Target, succinyl-diaminopimelate desuccinylase from an unclassified Halieaceae bacterium (possibly a single domain): MPACYVTGFAQGGGAIFNCTVNDVVSQGDVCDRLRQTEGLETLVLRCQPSPSLVEGNRDQEMKALQAFIEAPWMLLQAALGIPSCAQLRVVLELPQPTTDLTKSIESFWSCWLAAQNFDAEDTQCKVELRLLTEVPAGES

Starting binder, a 64-residue minibinder: REELKKILRILESGLEQLKRYIRRAKKSKDEEKREYFRRLEEELQAAVNELGEKLEKIKEEEEQ

The site was a helical surface of the target. The binder's first helix ran past target M62, Q66, E70, W73 and W112, while its second ran from target F118 past F108 to R58. All structures and outcomes here were predicted by computation, and none was measured experimentally.

## Candidate 1: I10Y

Binder I10, on the first helix, lay against target E70 and W73. With I10Y, predicted affinity fell sharply from that of the starting design. The variant could not be placed reliably on the target, perhaps because the tyrosine ring was too bulky to fit beside W73.

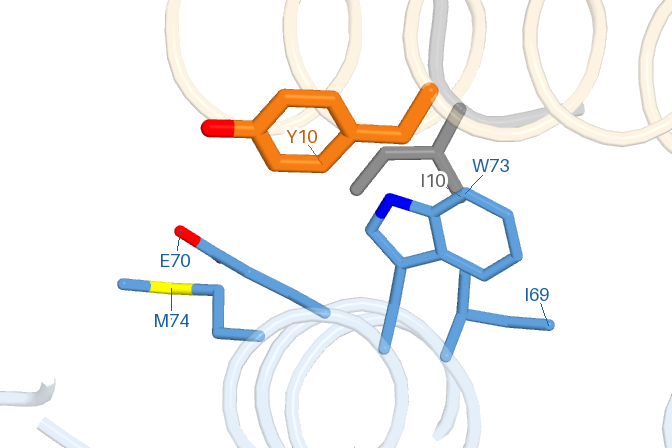
I10Y, with the old side chain in gray, the new one in orange and target I69, E70, W73 and M74 in blue. These views use one predicted model apiece and draw its polar contacts as dashes; the description keeps to bonds found in a majority of the models.

## Candidate 2: K54L

On the second helix, binder K54 formed a salt bridge with target E61. Introduced into this binder, K54L was a predicted improvement for binding and became the running best. Leucine rested against target E61 and L65, and this nonpolar contact was probably worth more than an ion pair competing with water.

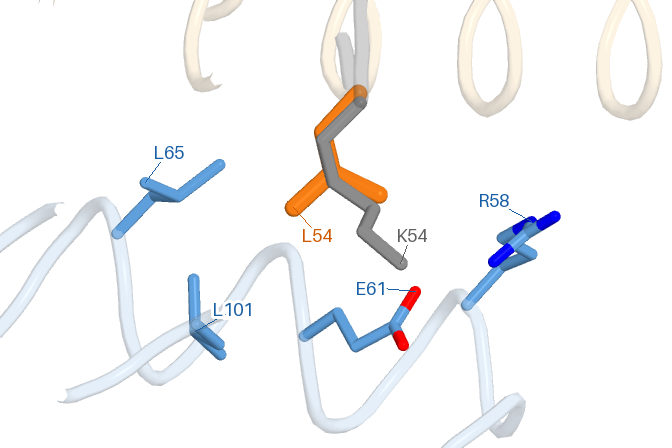
K54L with target R58, E61, L65 and L101.

## Candidate 3: Y36F

Binder Y36, on the second helix, only grazed target A114. Predicted affinity for the Y36F variant went down, and it was set aside. Phenylalanine packed against target A114 and F118, while binder L18 and V48 lost contact with target A115 and F108, respectively. Those distant changes did not clearly explain the cost of removing a hydroxyl.

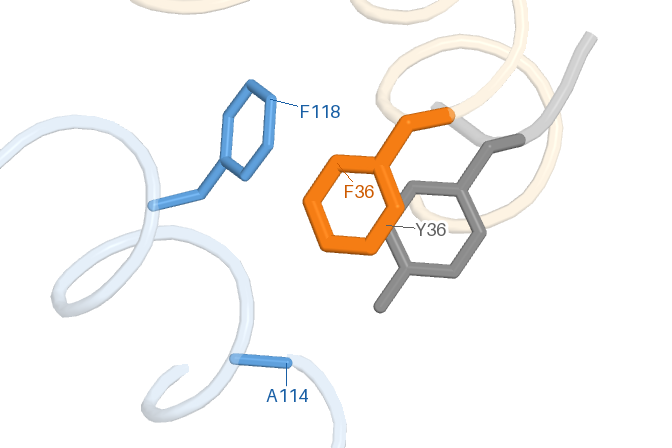
Y36F with target A114 and F118.

## Candidate 4: I7K

Binder I7 sat among target M62, L65 and Q66. The I7K variant was predicted to bind far worse than the running best. No dependable binding arrangement emerged, plausibly because a charge had been pushed into a largely nonpolar patch.

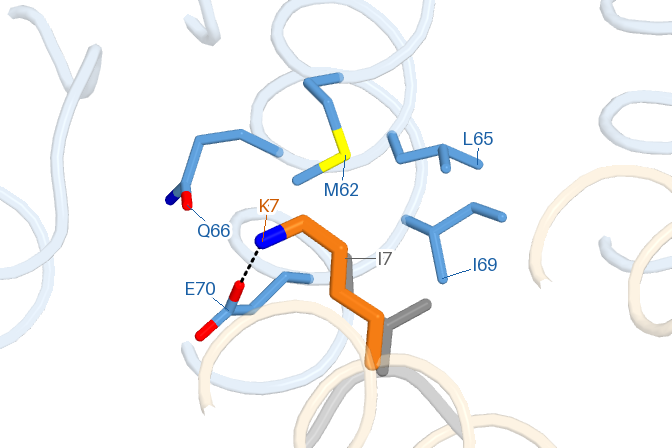
I7K with target M62, L65, Q66, I69 and E70.

## Candidate 5: I58E

Late in the second helix, binder I58 leaned on target R58 and M62. Under I58E, computed affinity was greatly diminished, and the complex had no reliable geometry. Although glutamate might have paired with the arginine, the position apparently needed a hydrophobic side chain against the methionine.

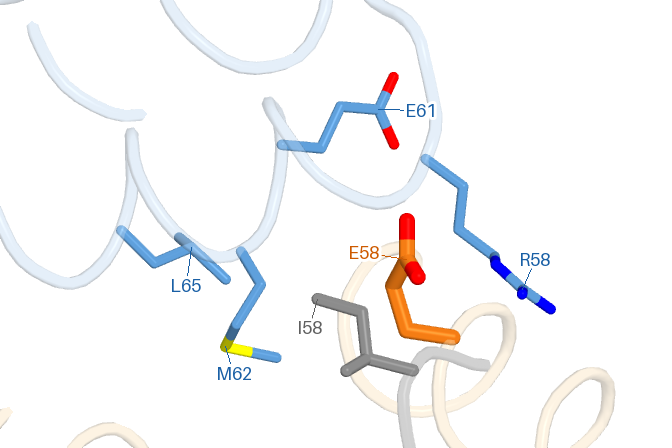
I58E with target R58, E61, M62 and L65.

## Candidate 6: K6R+G14A

Binder K6 formed a salt bridge with target E70, hydrogen-bonded to Q27 and touched M74. Binder G14 barely reached target W73, F108 and W112. Together, K6R+G14A improved modelled binding, and both were carried forward.

Arginine kept the E70 bridge but gave up Q27 and M74, while alanine packed against all three aromatic rings. A methyl group could have filled a small hollow and steadied the helix, but neither mutation was tested alone, so the credit stayed with the pair.

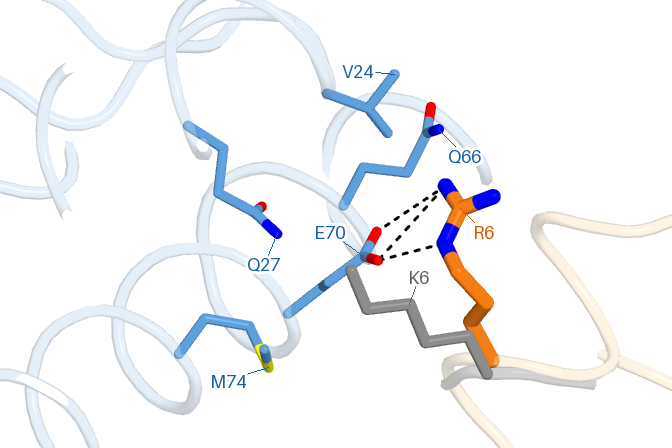
K6R with target V24, Q27, Q66, E70 and M74.

## Candidate 7: Y21R

Binder Y21, late in the first helix, touched target A115 and D119 and hydrogen-bonded to Q116. Predicted affinity for the Y21R variant went up, making it the running best. Arginine preserved those contacts and added a salt bridge to D119, which also gained binder K33 as a partner and lost binder R24. A long, positively charged hydrogen-bond donor seemed well suited to this acidic edge.

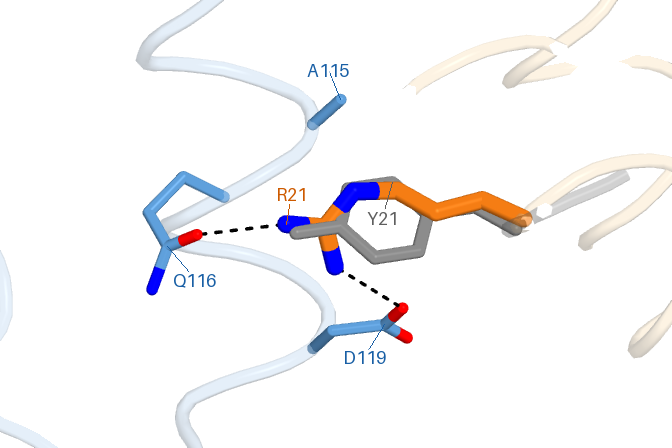
Y21R with target A115, Q116 and D119.

## Candidate 8: L44I

Midway along the second helix, binder L44 packed against target F108 and C111. The L44I variant was expected to bind much more weakly. Isoleucine kept both contacts and reached target W112, but binder Q17 lost its hydrogen bond to that tryptophan. Branching nearer the backbone may have spoiled the fit and suited the helix less well.

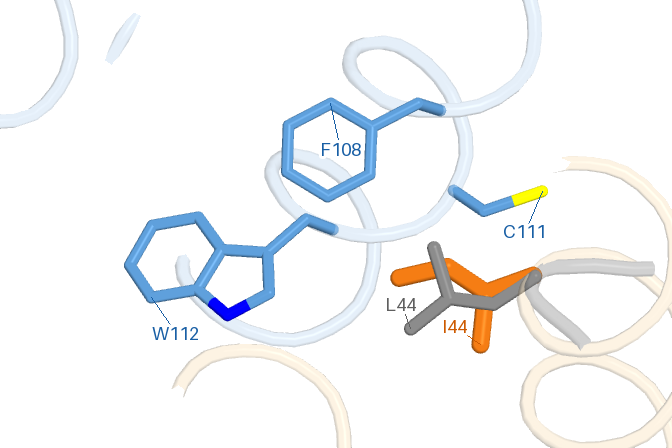
L44I with target F108, C111 and W112.

## Candidate 9: Y36F

In the running best, binder Y36 now lay against target F118. Y36F again left predicted affinity diminished. Phenylalanine touched target A114 as well as F118, and the hydrogen bond from binder Q17 to target W112 disappeared. The tyrosine hydroxyl had no identified partner, so its advantage remained unexplained.

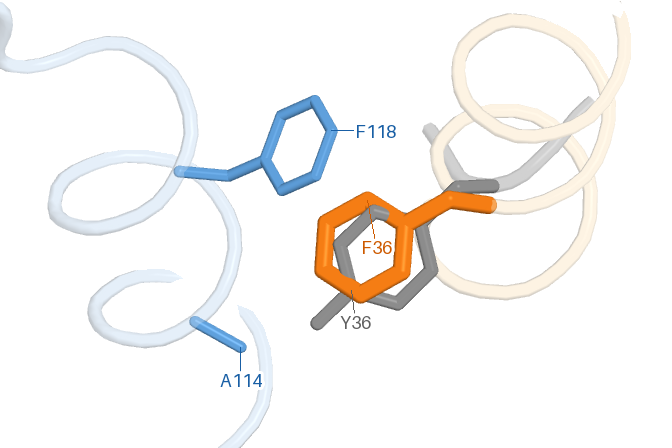
Y36F with target A114 and F118.

## Candidate 10: I7K

Binder I7 still nestled against target M62, L65 and Q66. Introduced into this background, I7K was a large predicted setback for binding. This time lysine was placed against the same residues, with a hydrogen bond to target Q66 and a salt bridge to E70, while binder Q17 came away from target W112. The new polar contacts apparently could not replace isoleucine's compact hydrophobic fit.

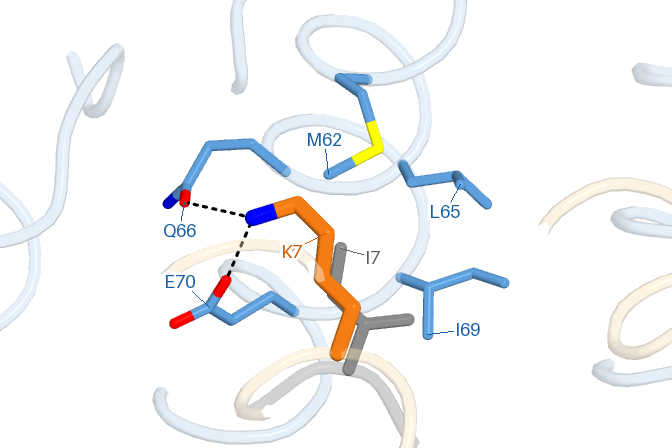
I7K with target M62, L65, Q66, I69 and E70.

## Candidate 11: R21I

Binder R21 touched target A115, hydrogen-bonded to Q116 and paired with D119. Predicted affinity for the R21I variant dropped. Isoleucine stayed against A115 and D119 but could make neither polar bond, and binder R24 replaced K33 in bridging to D119. Since tyrosine and arginine had both bonded to Q116, the position seemed to reward a polar tip.

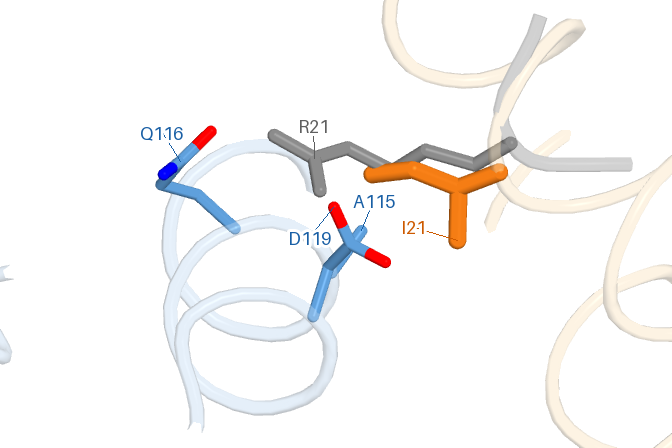
R21I with target A115, Q116 and D119.

## Candidate 12: A47P

Binder A47, within the second helix, fitted against target S107 and F108. The A47P variant was modelled as binding far worse. Proline kept those neighbors and added target S104, but it lacks the backbone NH needed for helical hydrogen bonding and probably distorted the helix.

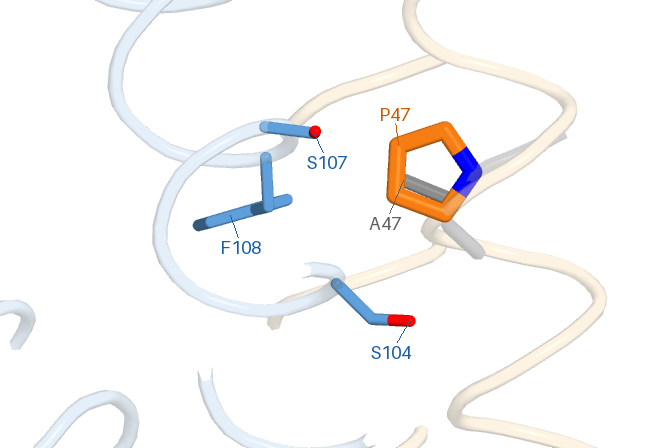
A47P with target S104, S107 and F108.

## Candidate 13: L4V+Y36F

Near the binder's N-terminus, L4 rested on target M62, while binder Y36 rested on target F118. With L4V+Y36F, computed affinity declined. The shorter valine hardly reached M62, and phenylalanine only brushed target A114. Y36F alone had already lowered predicted affinity, so any cost of L4V was uncertain.

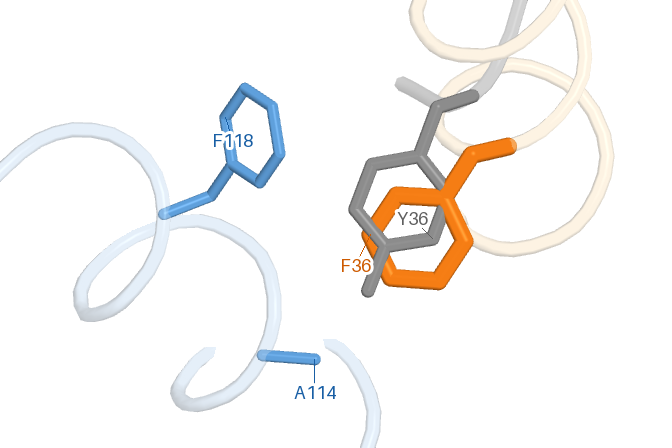
Y36F with target A114 and F118.

## Candidate 14: E56D

Binder E56, on the second helix, had no persistent contact with the target. E56D was about neutral for predicted binding and was not kept. Aspartate found no partner either, as might be expected when the same charge is retained away from the interface.

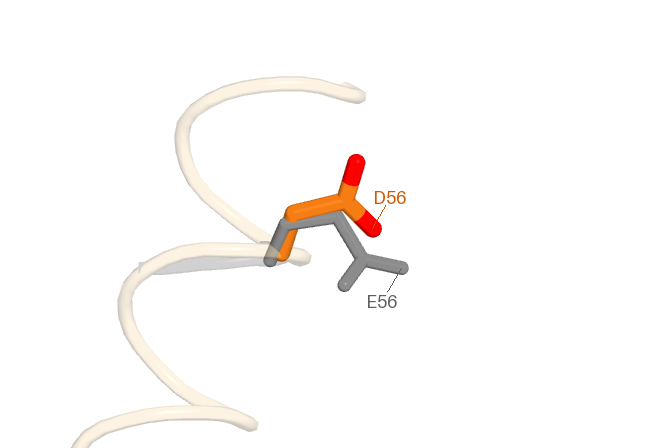
E56D, with no target residue near enough to be drawn.

## Candidate 15: L44D

Binder L44 remained in contact with target F108 and C111. Predicted affinity for the L44D variant fell steeply. Aspartate held C111 but lost F108, and binder Q17 parted from target W112. Burying a short, charged group was probably costly, and the isoleucine result suggested that leucine's shape mattered along with its hydrophobicity.

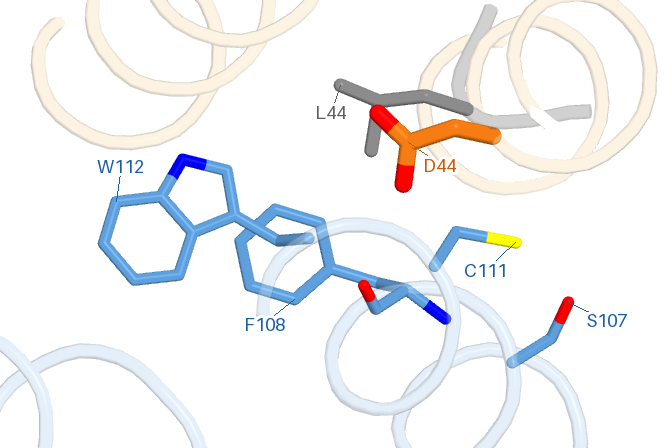
L44D with target S107, F108, C111 and W112.

## Candidate 16: A14W

Binder A14 was tucked among target W73, F108 and W112. The A14W variant was predicted to bind far more weakly, and no trustworthy complex was obtained. A space that accepted glycine or alanine probably had no room for an indole ring.

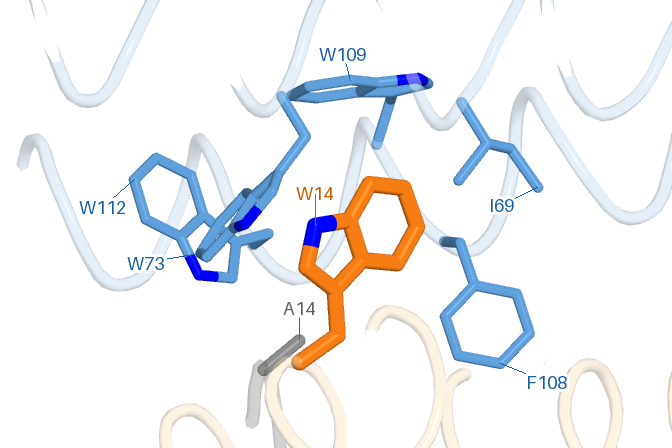
A14W with target I69, W73, F108, W109 and W112.

## Candidate 17: L44I+E63N

Binder L44 lay on target F108 and C111, whereas E63, near the binder's C-terminus, made no lasting target contact. L44I+E63N left modelled affinity far below the running best. Isoleucine again reached target W112, and asparagine stayed clear of the interface. L44I had been similarly damaging alone, making it the likely cause.

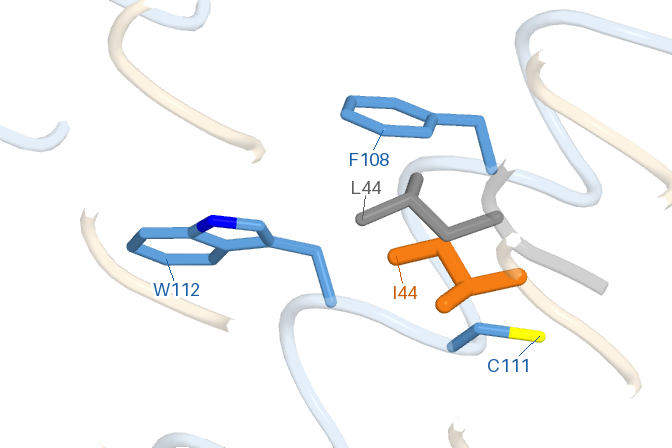
L44I with target F108, C111 and W112.

## The best design and what the target favored

The best design carried K6R+G14A+Y21R+K54L and was predicted to bind far better than the starting binder, with a confidently modelled interface.

Its sequence: REELKRILRILESALEQLKRRIRRAKKSKDEEKREYFRRLEEELQAAVNELGELLEKIKEEEEQ

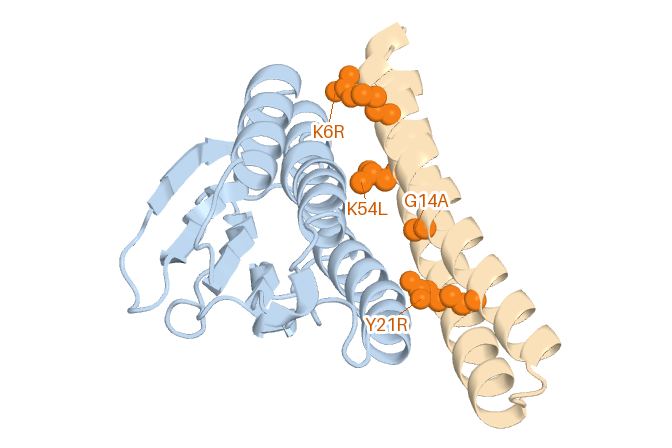
The final complex, with the target in pale blue, the binder in pale orange and side chains that differ from the start as orange spheres.

The predictions favored closely fitted nonpolar side chains along both binder helices. Isoleucine suited position 7 against target M62 and L65, position 10 against target W73, and position 58 against target M62. Leucine suited position 44 on target F108 and C111, and was preferred to lysine at 54, beside target E61. Small side chains fitted at 14, among the target's aromatic rings, and at 47, against target S107 and F108.

Around that core, the predictions favored arginine at binder position 21 for target Q116 and D119, and tyrosine over phenylalanine at 36. A positive residue at 6 paired with target E70, although R6 was only assessed together with A14.

The changes to avoid were charge at binder positions 7, 44 or 58, large rings at 10 or 14, isoleucine at 21 or 44, and proline at 47. Added contacts often accompanied weaker predicted binding, so side-chain shape and chemistry appeared the better guide.